Student: This site on a PHP domain protein from Eubacteriales mixes acidic, basic and greasy side chains. How can a nanobody cover the greasy ones while satisfying the charges around them?

The target: MEFFADYHTHTVYSDGGGTIEENARAAKEKGLEVLGITDHGPANIGVGVKNADTYLEIKEEIEAVRLKIPELKILCGAEANITGLDGAIDIPDNIVRKLDFLIVGLHPFVWGKSPADFLSIVAGNQLAPVSQSIREKVKVNNTKALIECIYKHKVFCISHPGLKMPVDIEELSRHCAARDTALEINTGHKYNKHELVVKALPAGVNFVVNSDAHFPDTVGRLLDGRLVLDRFNVPVDRVTNAR

The starting nanobody, numbered sequentially rather than by an antibody scheme: DVQLVESGGGLVQAGGSLRLSCAASGFTLSDYDMYWGRQAPGKGREWVSGISKSSRNTAYASSVKGRFTISRDNAKNTLYLQMNNLKPEDTALYYCVKLLGSTLTLRDKGAIDFYWGQGTQVTVSS

Predicted starting complex, target first:
């Protein structure tokens, strides 16, 4: 299978090292047809965009870059953060409606929408390795938060599910399949992608392979995702960005 | 029934000017990013200029920047290219180009494709 898109990249607007134009030129050099610009939401401590209105600036810059590279579809998205156990995210609805698509993820260092949510997300996930009882409670809460989110919003994919944040992949996959939300196979991080695929495949959920590029030279580096998908004989029609 | 009809080409001396027009029909011009492309003899097609649907952004190939100006008149559903200080290397068939499909969205999977008009010949003599 061949990938025609990379929907998950970062720029200098959050914690990436390149501009939108630099990422776009790298995508074109790799032969991609579609590129997503998905900088971190503002609640991501130390690395998020300045505020939610930053996505309006990103959208305008994409418009200018698109004219320079007409053959490349450049989409304005966001990597939104879960900020509460009720599935709340750090991008208000009026901004979400102006995006081309939304990626949602669990990140360990995020301002919660309340002090209680902050403690549940940050402290709970930091303590999960200490106790099996805590790990199981955190897994239930993380999974519930993601499921609540995908029923509140049209979510394109869940970013790197299972990376450092325990999640019930089998349960999440059933709800993602029902909501037409993909599970990301992320090539920018080392984690158990085999377990993700094995647990998700029976639910009929789709996968998407993204780089999570923080520099232009890593845009479109999707080989590790292809290797995992080939190993488990995942059909090409179960992969959103493959043909 | 999308149609793009280019006009305003011709023979011109180096240093001269031409204004190309593109009459669009079958769609509303202001809903789309629009482009000029060209093809010189024995060469592939290349992008010359683009204008966003909002008209807030324009882009130019480095070889024409400062000499060419893209514009549109949405009331006339017409795209323009003002070409000044023409050079022999500007000799080409010039095309008005529209994006195929409705918009650049996640729902439009696959490669971007373009509708190219029939073109208007520009010949610049030395």
């Amino acid at each position: 299978m061949e990938f025609f898109a990379d929907y998950h990249t970062h720029t200098v607007y959050s914690d990436g090292g390149g501009t939108i134009e630099e990422n776009a030129r790298a995508a074109k050099e790799k032969g991609l047809e579609v590129l997503g610009i998905t900088d971190h939401g503002p609640a991501n401590i130390g690395v998020g965009v300045k505020n939610a209105d930053t996505y309006l600036e990103i959208k305008e810059e994409i418009e200018a870059v698109r004219l320079k590279i007409p053959e490349l579809k450049i989409l304005c998205g966001a990597e939104a953060n879960i900020t509460g156990l009720d599935g709340a995210i750090d991008i208000p609805d009026n901004i979400v409606r102006k995006l081309d698509f939304l990626i949602v993820g669990l990140h360990p260092f995020v301002w919660g929408k309340s002090p209680a949510d902050f403690l549940s997300i940050v402290a709970g996930n930091q303590l999960a390795p200490v106790s099996q009882s805590i790990r199981e409670k955190v897994k239930v809460n993380n999974t519930k938060a993601l499921i609540e989110c995908i029923y509140k919003h049209k979510v394109f994919c869940i970013s790197h599910p299972g990376l450092k944040m325990p999640v019930d992949i089998e349960e999440l996959s059933r709800h993602c399949a029902a909501r037409d939300t993909a599970l990301e196979i992320n090539t920018g991080h080392k984690y158990n992608k085999h377990e993700l695929v094995v647990k998700a495949l029976p639910a009929g959920v789709n996968f998407v392979v993204n780089s999570d590029a923080h520099f232009p030279d890593t845009v479109g580096r999707l080989l590790d995702g292809r290797l995992v998908l080939d190993r488990f004989n995942v059909p090409v029609d179960r992969v959103t960005n493959a043909r | 029934d999308v149609q793009l009809v280019e006009s305003g080409g011709g023979l011109v001396q180096a240093g001269g000017s031409l204004r190309l027009s593109c009459a669009a029909s079958g769609f509303t011009l202001s809903d789309y990013d629009m482009y000029w492309g060209r093809q010189a003899p024995g060469k592939g097609r290349e992008w010359v200029s683009g204008i966003s649907k909002s008209s807030r952004n324009t882009a130019y190939a480095s070889s024409v920047k400062g000499r060419f100006t893209i514009s549109r008149d949405n009331a006339k559903n017409t795209l323009y290219l003002q070409m000044n200080n023409l050079k022999p290397e500007d000799t080409a068939l010039y095309y008005c180009v529209k994006l195929l499909g409705s918009t650049l969205t996640l729902r439009d999977k696959g490669a971007i494709d373009f509708y190219w008009g029939q073109g208007t010949q520009v010949t610049v003599s030395s």

Tutor: Initially, CDR1 and CDR2 meet a helix carrying the target's E60, E63 and L67, while CDR3 reaches its K73 and a hydrophobic patch of Y7, L75, F101 and F156. All structures here are predicted, and each substitution's effect is inferred from a computed assessment of the interface, not measured.

Student: What does N57H do in CDR2?

Tutor: It scores above the start and becomes the template, the design that later candidates build on and are compared with. The asparagine hydrogen-bonds to the target's E60 and E63 and touches A64. Histidine keeps the E60 bond and rests against E63 and A64, so a flat, polar ring may fit this helix better.

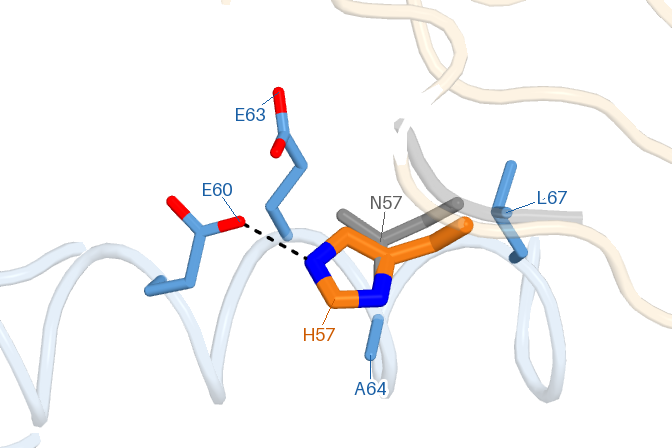
N57H beside the target's E60, E63, A64 and L67, with the old side chain gray, the new one orange and target residues blue. In every panel, a dashed line is a polar contact in that particular model; the description keeps to bonds found in a majority of the models.

Student: And A111R, in CDR3?

Tutor: It scores level with the template and is set aside. Alanine already touches the target's E33. Arginine adds a salt bridge there, and the binder's K109 meets the target's F4, but perhaps the ion pair barely repays the cost of displacing water.

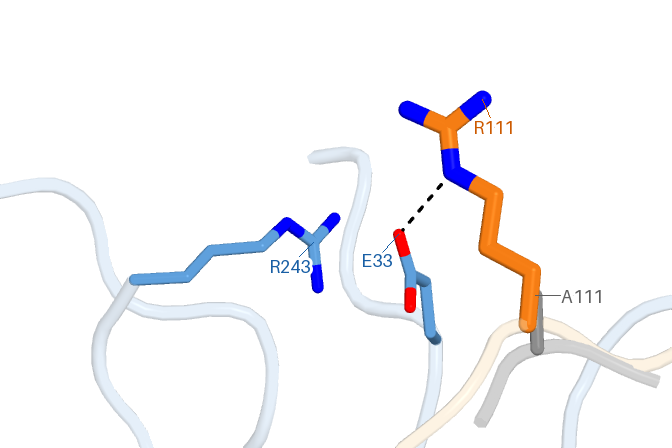
A111R with the target's E33 and R243.

Student: What about L106I and R107E together, in the same loop?

Tutor: The pair scores above the template, and both are carried forward. Isoleucine touches the same hydrophobic patch as leucine. Arginine has no steady partner, whereas glutamate forms a salt bridge with the target's K154. Charge matching is a plausible reason, but neither substitution is tested alone, so neither can claim the gain.

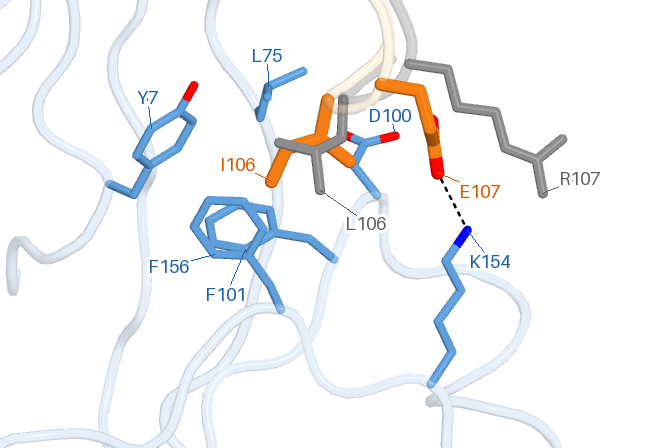
L106I and R107E with the target's Y7, L75, D100, F101, K154 and F156.

Student: Suppose we then make I106T?

Tutor: That scores below the template, so isoleucine stays. Threonine still reaches the target's Y7, F101 and F156 but loses L75, and the binder's H57 stops packing against E60. A smaller side chain bearing a hydroxyl probably suits this greasy patch less well.

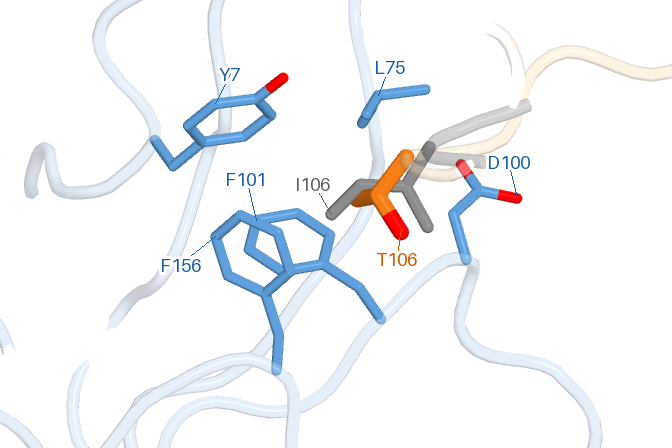
I106T with the target's Y7, L75, D100, F101 and F156.

Student: How does R56H in CDR2 fare with I112Y in CDR3?

Tutor: This candidate scores far below the template and is dropped. Arginine's salt bridges to the target's E60 and E63 give way to one hydrogen bond with E60, and the binder's H57 loses its packing there. Tyrosine adds the target's L72 to isoleucine's contacts with E71 and K73. Losing the positive charge seems costly, though tyrosine's bulk could also be responsible.

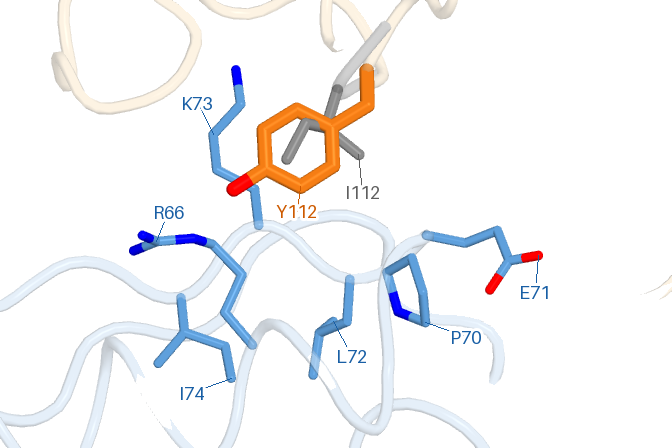
I112Y with the target's R66, P70, E71, L72, K73 and I74.

Student: And I112P by itself?

Tutor: Proline scores above the template and is adopted. It too touches the target's E71, L72 and K73, and new backbone hydrogen bonds appear, from the binder's T105 to K73 and from its A111 to E33. Since tyrosine reaches the same three residues, the benefit may lie in proline restraining CDR3 in a favorable shape.

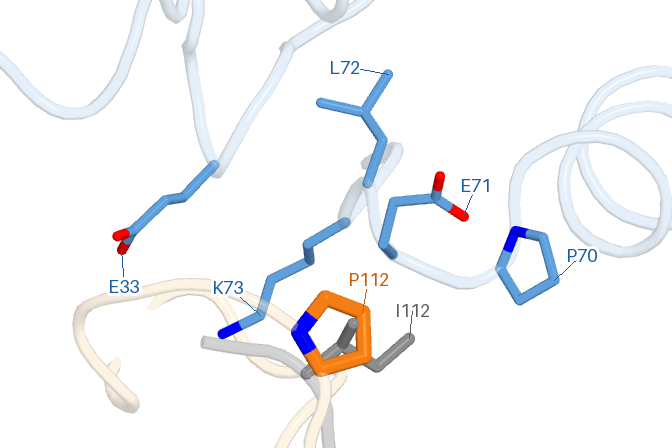
I112P with the target's E33, P70, E71, L72 and K73.

Student: What happens with T103W, earlier in CDR3?

Tutor: It scores below the template, and threonine remains. Either residue hydrogen-bonds to the target's K73 through its backbone, but the large ring finds no new partner, and the binder's D108 loses its salt bridge to K73. The bulk may disturb the loop around that lysine.

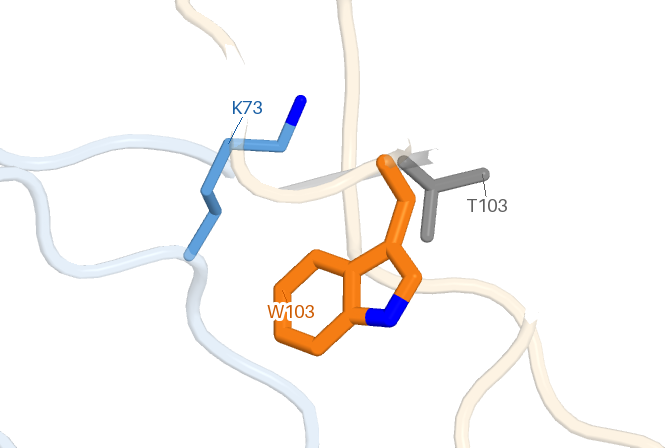
T103W with the target's K73.

Student: Does T58K, in CDR2, change anything?

Tutor: The score is about the same, so the template stands. Threonine and lysine both only graze the target's L67, and the added charge has no evident partner.

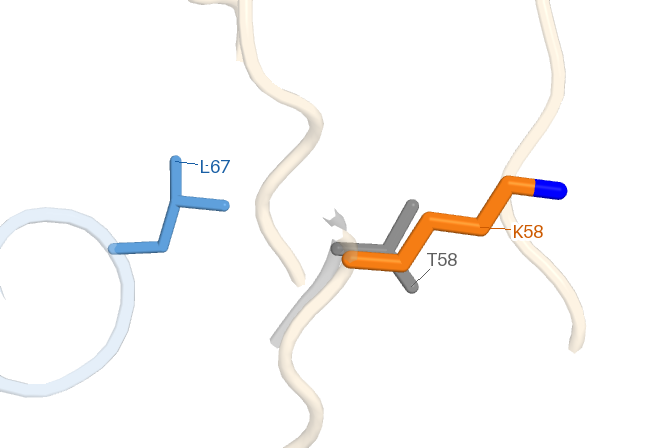
T58K with the target's L67.

Student: What of S52D, also in CDR2?

Tutor: It roughly ties with the template and is not kept. Serine lies against the target's E63, while aspartate puts a like charge near it and touches L67. The binder's S54 and R56 lose their bonds to E63, and its D33 leaves L67. Those changes look unfavorable, so the contacts don't explain the tie.

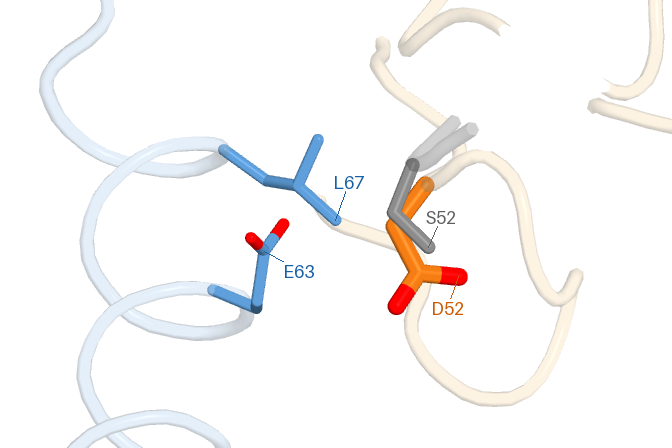
S52D with the target's E63 and L67.

Student: Back in CDR3, how about G110L?

Tutor: Leucine scores below glycine, which stays. The backbone bond to the target's K73 survives, and the binder's framework W47 gains contact with E71. However, the binder's D108 loses its salt bridge to K73, its A111 the bond to E33, and its H57 the packing on E60. The loop may need glycine's small size or backbone freedom.

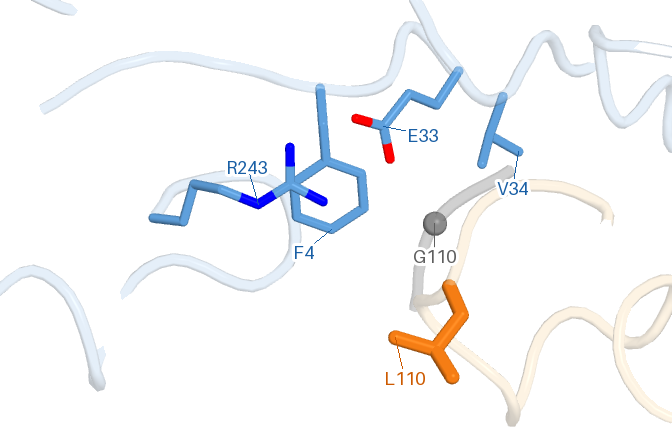
G110L with the target's F4, E33, V34 and R243.

Student: Where does Y35L, in CDR1, land?

Tutor: About even with the template, which is unchanged. Tyrosine covers the target's L67 and P70, and leucine only P70. New polar contacts may compensate: the binder's D33 pairs with R66, its W47 bonds to E71, and its H57 to the backbone of E60.

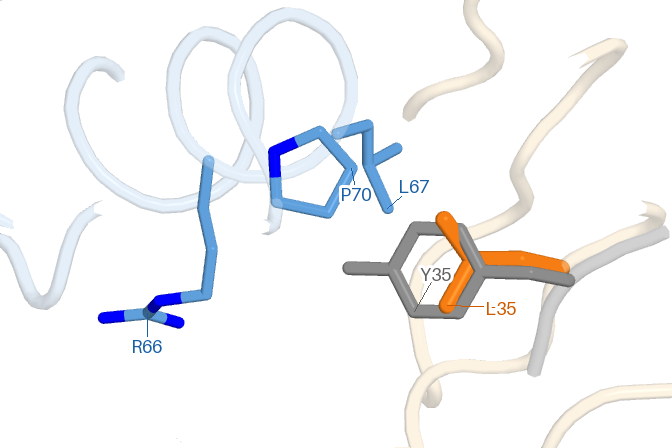
Y35L with the target's R66, L67 and P70.

Student: And A59I, in CDR2?

Tutor: This one scores below the template and is discarded. Both side chains touch the target's L67 and K68. The contacts offer no clear cause, though a branched residue may crowd the helix.

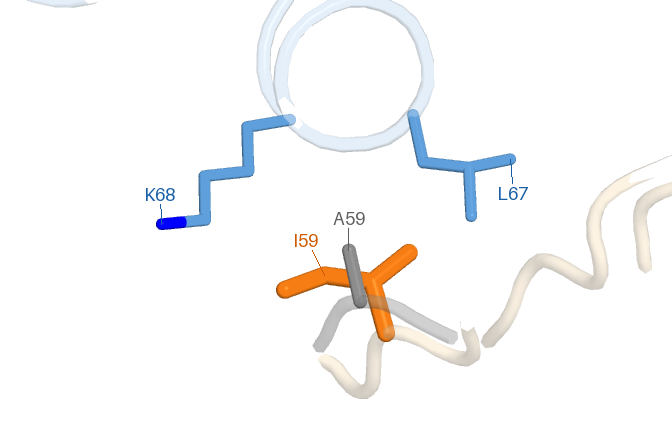
A59I with the target's L67 and K68.

Student: What does Y35F do?

Tutor: The score hardly moves, and tyrosine is retained. Phenylalanine covers the target's L67 and P70 just as tyrosine does, suggesting that the hydroxyl contributes little.

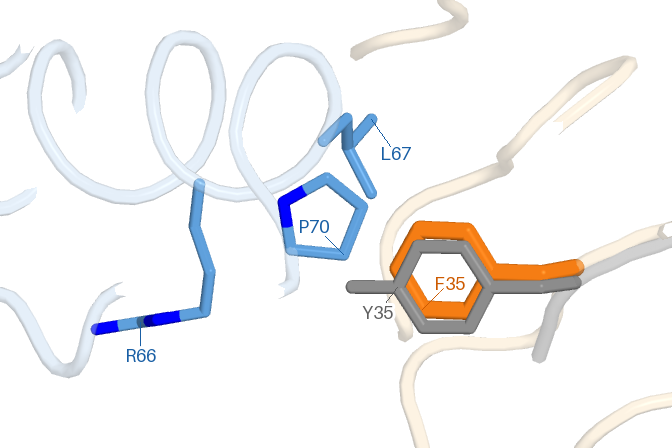
Y35F with the target's R66, L67 and P70.

Student: How about G50I, in CDR2?

Tutor: It scores far below the template and is rejected. Glycine scarcely reaches the target's L67. Isoleucine presses against L67 and P70, but the binder's Y35 loses both, and its T103 loses the backbone bond to K73. Since Y35L gives up L67 harmlessly, I infer a wider disruption from crowding.

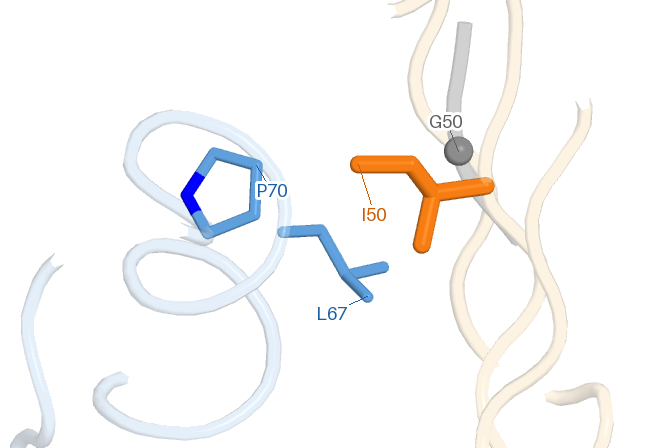
G50I with the target's L67 and P70.

Student: Which design comes out best overall?

Tutor: The one carrying N57H, L106I, R107E and I112P. It scores far above the start, with a confidently predicted interface, though real binding is unknown.

Its sequence: DVQLVESGGGLVQAGGSLRLSCAASGFTLSDYDMYWGRQAPGKGREWVSGISKSSRHTAYASSVKGRFTISRDNAKNTLYLQMNNLKPEDTALYYCVKLLGSTLTIEDKGAPDFYWGQGTQVTVSS

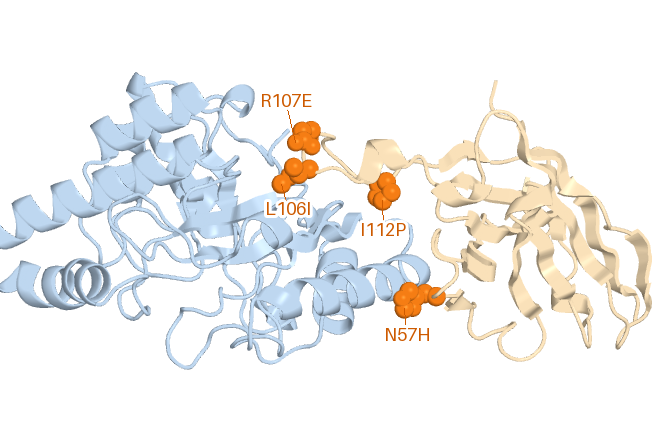
The final complex, with the target pale blue, the binder pale orange and side chains that differ from the start as orange spheres.

Student: So what does this target want from a binder?

Tutor: Facing the target's E60 and E63, the predictions favor histidine at binder position 57 and probably arginine at 56. Its L67 and P70 accept tyrosine, phenylalanine or leucine at 35, with small neighbors at 50 and 59. Its hydrophobic patch suits a nonpolar residue at 106, where isoleucine is favored jointly with glutamate at 107 opposite K154. Around its K73, they favor a CDR3 that offers backbone hydrogen bonds and D108, with glycine at 110 and proline at 112. Avoid bulk at binder positions 50, 59, 103 and 110, a small polar residue at 106, and the combination of R56H with I112Y.